# Side-chain swaps in a minibinder for cytochrome c

The target is cytochrome c from Fodinibius.

Target sequence: MKTDTTDTTTGARSDTLSASARNGKELFEDHDCQSCHPIDGEKQLAPPISGLFGSERELEDGSTVIADEGYIKESIQYPGAKVVMGFNNNMPSFRDLMTGRELQEVTDYIKALR

Starting binder: PSRKENMDMMKAARDNAKTAEEYEATLRTLTAAMPLEEAILQARFMIASTKFELFMSIKQGDKRNEILFREQHQVSRNLAAEFEAQ

The structures and binding effects described here may be plausible, but all are computed predictions and none is measured.

## The face of binder helix 3

Trial 1. What do the swaps F45M and F52H do on binder helix 3?

Prediction: The variant scores far above the starting design and becomes the template, the best design so far, on which further swaps are made. F45 lay against target C36, and the flexible methionine reaches target L45 as well. H52 keeps the old ring's contacts with target P92, F94 and L97 while adding a hydrogen bond to the target's S93 backbone, which phenylalanine cannot make. Either swap, or both, could account for the gain.

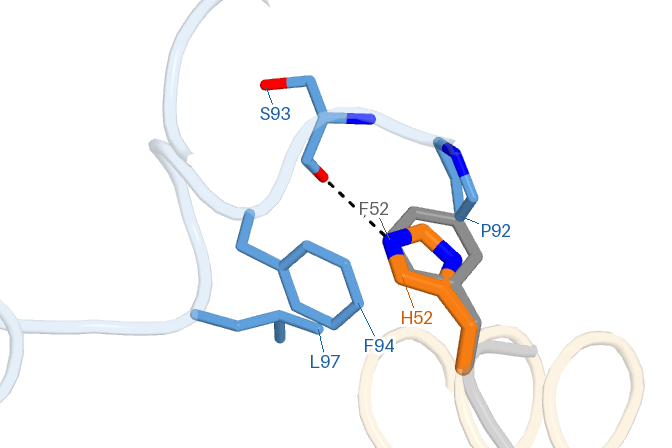
F52H beside target P92, S93, F94 and L97, with the old side chain gray, the new one orange and target residues blue. Throughout, dashed lines are the polar contacts of just the one model drawn; the text follows the consensus of the predictions, so the two can differ.

Trial 2. How does the binder fare with R44M and K59E, both on helix 3?

Prediction: Expected binding is greatly reduced, and no reliable complex emerges. R44 rested on target S35 and hydrogen-bonded to target Q44, a bond methionine is poorly suited to replace. K59 lay against target D96, so glutamate there may be repelled.

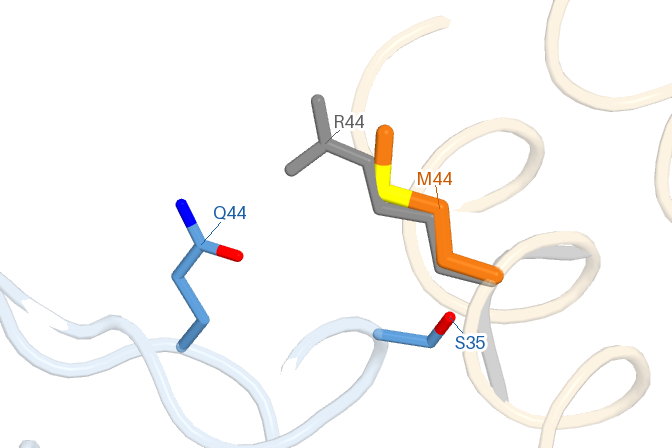
R44M, laid onto the earlier design's pose, near target S35 and Q44.

Trial 3. What follows from Y23F on helix 2 with F55Y on helix 3?

Prediction: The pair scores far below the template, with no dependable placement on the target. Binder Y23 had no steady target contact, whereas F55 touched target D30, H31 and L97. The added hydroxyl may fit poorly there, or losing the one at position 23 may disturb the binder's fold.

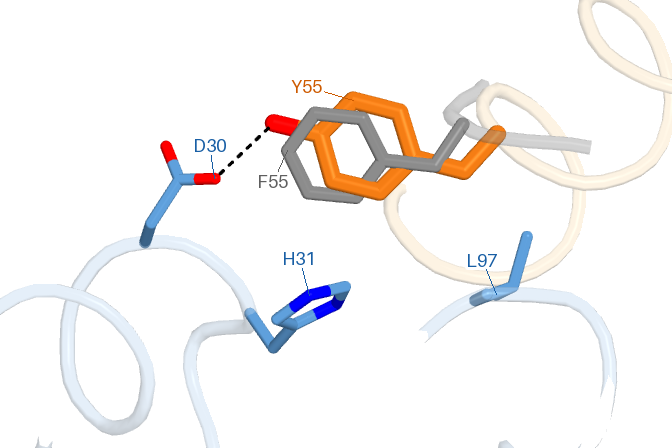
F55Y near target D30, H31 and L97.

Trial 4. What is the effect of I47Y and A48V, neighbors on helix 3?

Prediction: This is expected to be a much weaker binder, and its binding mode is uncertain. Both original residues sat against target D32, with I47 also touching target S35. Each swap adds bulk, which may keep the helix from approaching closely.

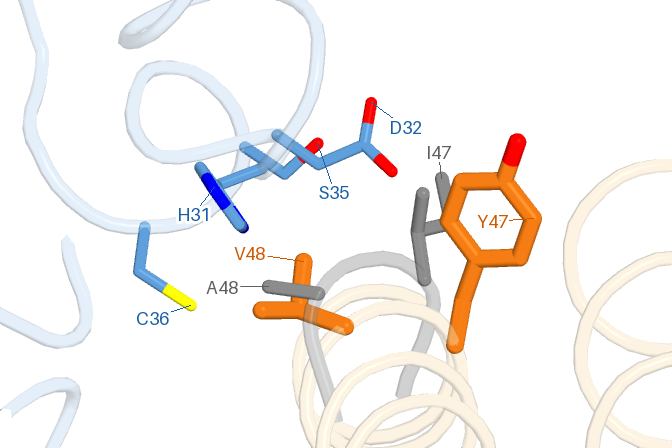
A48V and I47Y near target H31, D32, S35 and C36.

Trial 5. What does L41Q do by itself on helix 3?

Prediction: Modelled binding is sharply reduced, leaving no trustworthy pose. L41 nestled against target Q44 and L45. Glutamine is similar in size but polar, so this site probably depends on leucine's nonpolar surface and shape.

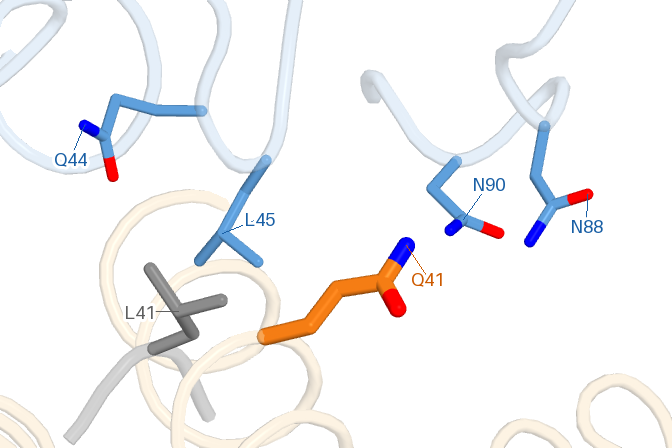
L41Q near target Q44, L45, N88 and N90.

Trial 6. How does R3A on helix 1 combine with R44L on helix 3?

Prediction: The variant scores far below the template and cannot be placed with confidence. Alanine is probably too short for R3's contact with target L45. Leucine might touch target S35, as R44 did, but its side chain cannot hydrogen-bond to target Q44.

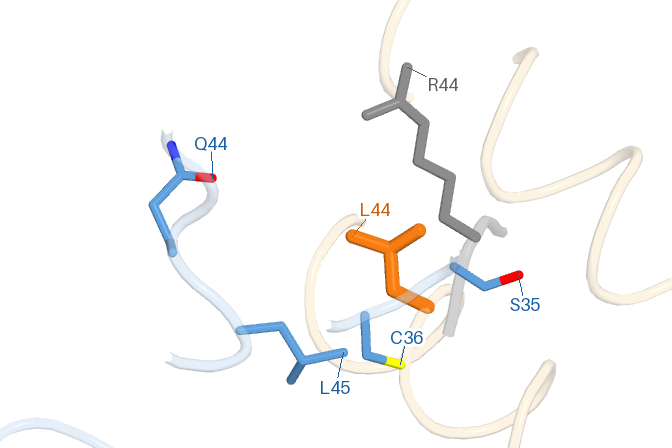
R44L near target S35, C36, Q44 and L45.

## Helix 1 and the surface around target D32

Trial 7. What happens with K4Q on helix 1 and K51N on helix 3?

Prediction: Computed binding is improved, and both swaps enter the template. Binder K4 only touched target N88, while Q4 also hydrogen-bonds to it. N51 keeps the lysine's hydrogen bond to the target's D30 backbone, gives up contact with target H31, and trades a salt bridge with target D32 for a hydrogen bond and close contact. Amides can both donate and accept hydrogen bonds, which may suit these polar sites, though neither swap is tested alone.

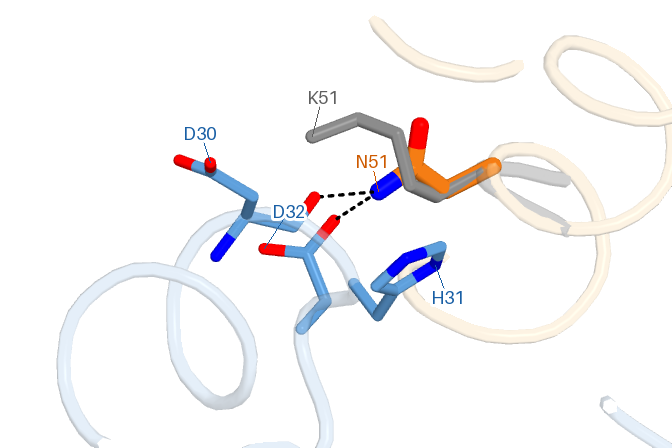
K51N beside target D30, H31 and D32.

Trial 8. How does the single swap R3Y on helix 1 affect the design?

Prediction: It is expected to be a weaker binder. Tyrosine touches target L45 as arginine did, and binder Q4 gains a hydrogen bond to target N90. However, binder M7 loses target L45 and N88, and binder K11 loses its bond to target N90. The rigid ring may shift how helix 1 sits.

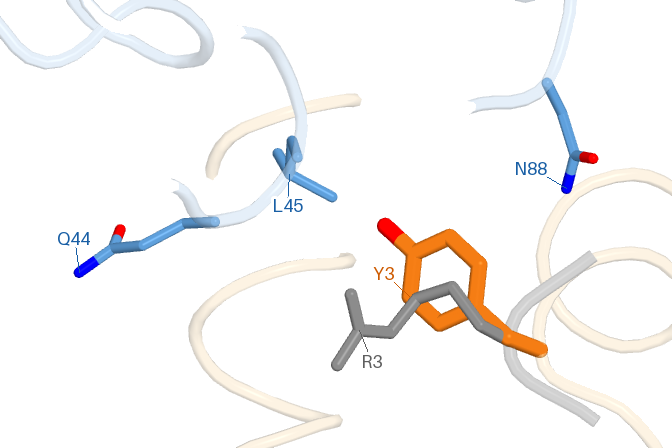
R3Y near target Q44, L45 and N88.

Trial 9. What comes of pairing R44L with M45Y on helix 3?

Prediction: The pair scores far below the template, and the modelled complex is unreliable. In this template R44 hydrogen-bonds to the backbone of target Q34 and S35, which leucine's side chain cannot do. Tyrosine may also be too large where M45 meets target C36 and L45.

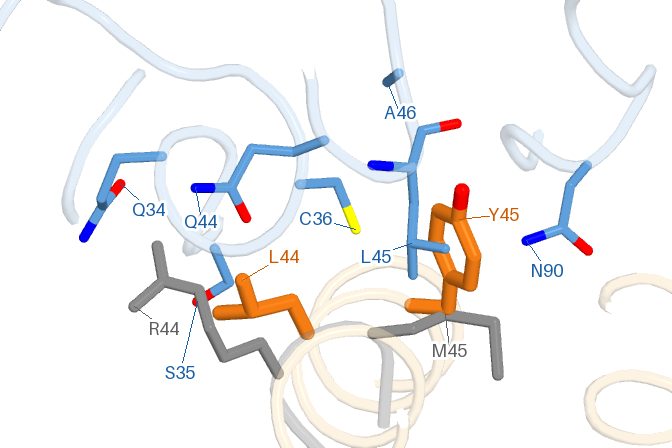
M45Y and R44L, laid onto the earlier design's pose, near target Q34, S35, C36, Q44, L45, A46 and N90.

Trial 10. What does N51D alone do on helix 3?

Prediction: Expected binding is heavily reduced, with no convincing pose. N51 hydrogen-bonded to target D32 and the target's D30 backbone. Aspartate has nearly the same shape but lacks the amide's donor group and brings negative charge toward two acidic residues, a likely source of repulsion.

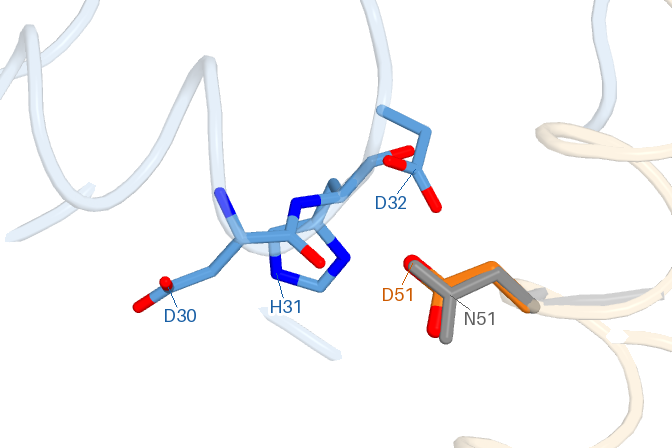
N51D, laid onto the earlier design's pose, near target D30, H31 and D32.

Trial 11. How does K11R on helix 1 compare with the template?

Prediction: Computed binding is essentially unchanged, so K11 stays. Both long, basic side chains hydrogen-bond to target N90. Binder Q4 gains a bond to that residue too, while M7 loses target N88 and R44 loses its bonds to the target backbone, with little net effect.

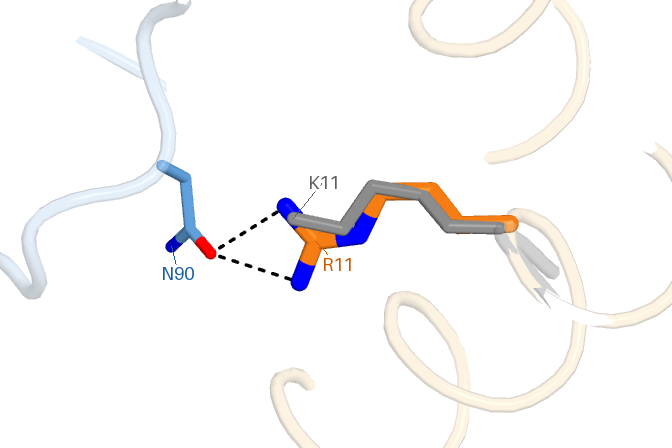
K11R beside target N90.

## Contacts around target L45, D30 and D96

Trial 12. What do K11M on helix 1 and L41F on helix 3 do together?

Prediction: The variant is expected to be a far weaker binder. M11 loses the hydrogen bond to target N90 and finds no steady contact, although binder Q4 now bonds there. F41 still touches target Q44 and L45, but binder R3 and M7 both lose L45, and M7 also loses target N88. The larger ring may crowd helix 1 away, or the missing lysine may loosen it.

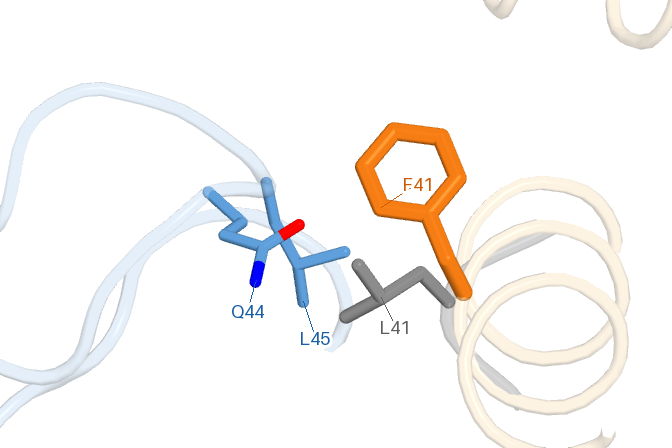
L41F beside target Q44 and L45.

Trial 13. What is the effect of F55K on helix 3?

Prediction: It scores above the template and replaces it. Lysine preserves the contacts with target D30, H31 and L97 and adds a salt bridge to D30. Its hydrocarbon stem apparently stands in for the ring, while its charged tip suits the acidic surface. Elsewhere, binder E37 forms a salt bridge with target K43, and R44 exchanges its backbone hydrogen bonds for one with target E42.

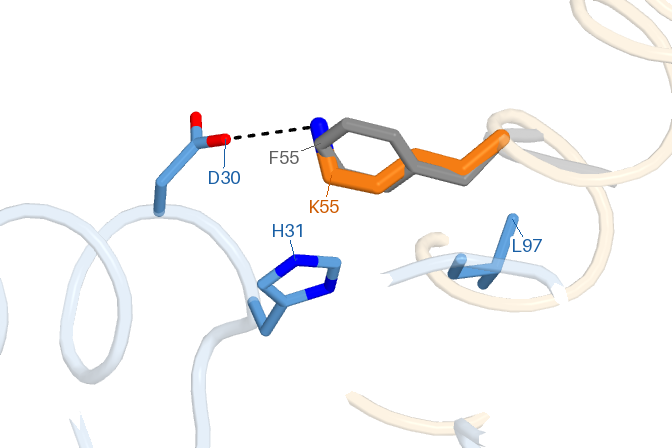
F55K beside target D30, H31 and L97.

Trial 14. How does the design respond to Q42L on helix 3 and H73Q on helix 4?

Prediction: Modelled binding is reduced. L42 settles against target L45, which Q42 only grazed, and Q73 keeps the histidine's hydrogen bond to target D32. These local contacts do not explain the decline. It may reflect binder M7 losing target L45 and N88 and binder E37 losing its salt bridge, despite new hydrogen bonds from Q4 and R44.

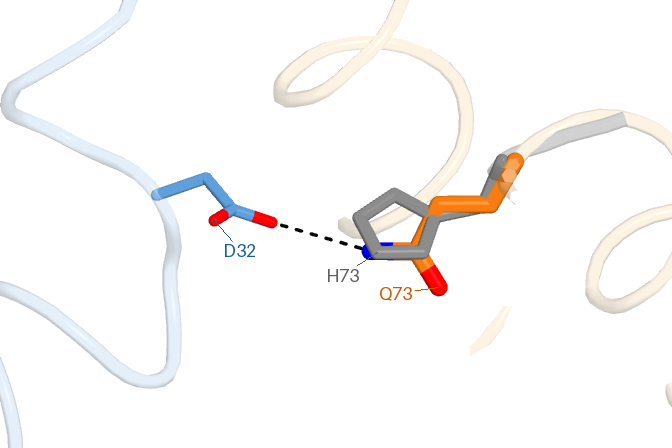
H73Q beside target D32.

Trial 15. What happens with L41H and N51H, both on helix 3?

Prediction: This variant scores far below the template, and its position on the target is unresolved. One histidine puts a polar ring where leucine met target Q44 and L45. The other may be too bulky to reproduce asparagine's bonds to target D30 and D32.

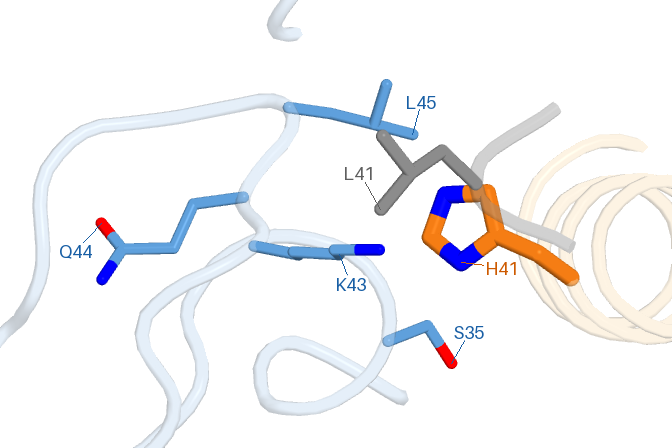
L41H near target S35, K43, Q44 and L45.

Trial 16. What do L41I and K59R do on helix 3?

Prediction: A weaker binder is expected, so neither swap is kept. I41, branched closer to the backbone than leucine, holds target L45 but loses target Q44. R59 retains contact with target D96 and adds a hydrogen bond to its backbone. Binder Q4 and R44 also gain hydrogen bonds, but the salt bridges to target E42 and K43 disappear, as does M7's contact with target N88. These losses may outweigh the gains.

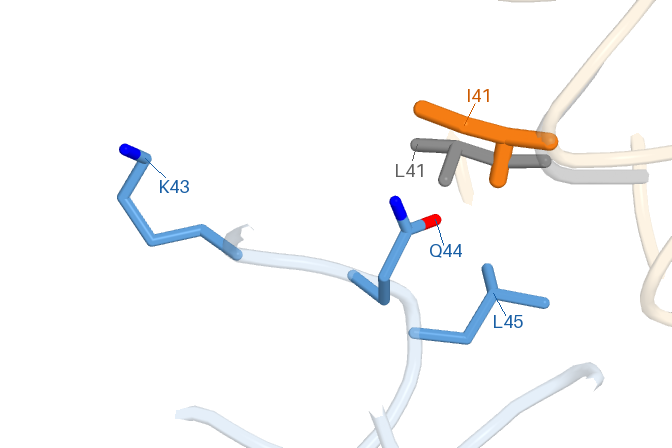
L41I near target K43, Q44 and L45.

## The whole interface

The best design comes from trial 13 and carries K4Q, F45M, K51N, F52H and F55K. It scores far above the start, with a confidently predicted interface.

Final binder: PSRQENMDMMKAARDNAKTAEEYEATLRTLTAAMPLEEAILQARMMIASTNHELKMSIKQGDKRNEILFREQHQVSRNLAAEFEAQ

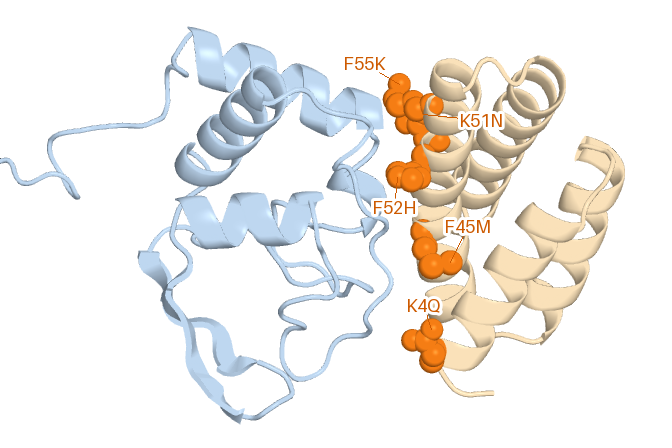
The final complex, with the target pale blue, the binder pale orange and side chains that differ from the start as orange spheres.

The predictions favor an interface carried by binder helix 3. Around target L45 and C36, they prefer leucine at binder position 41 and methionine at 45, supported by R3 and M7 from helix 1. Facing the acidic target D30 and D32, they favor hydrogen-bond donors at 51 and 73, with asparagine and histidine respectively, and lysine at 55. Histidine at 52 combines ring packing with a bond to the target's S93 backbone. Glutamine at 4 and lysine or arginine at 11 suit target N88 and N90.

The clearest things to avoid, each tested alone, are glutamine at binder position 41, aspartate at 51 and tyrosine at 3. On the less certain evidence of paired swaps, the predictions also favor keeping arginine at 44, avoiding extra bulk at 47 and 48, and keeping negative charge away from 59, beside target D96.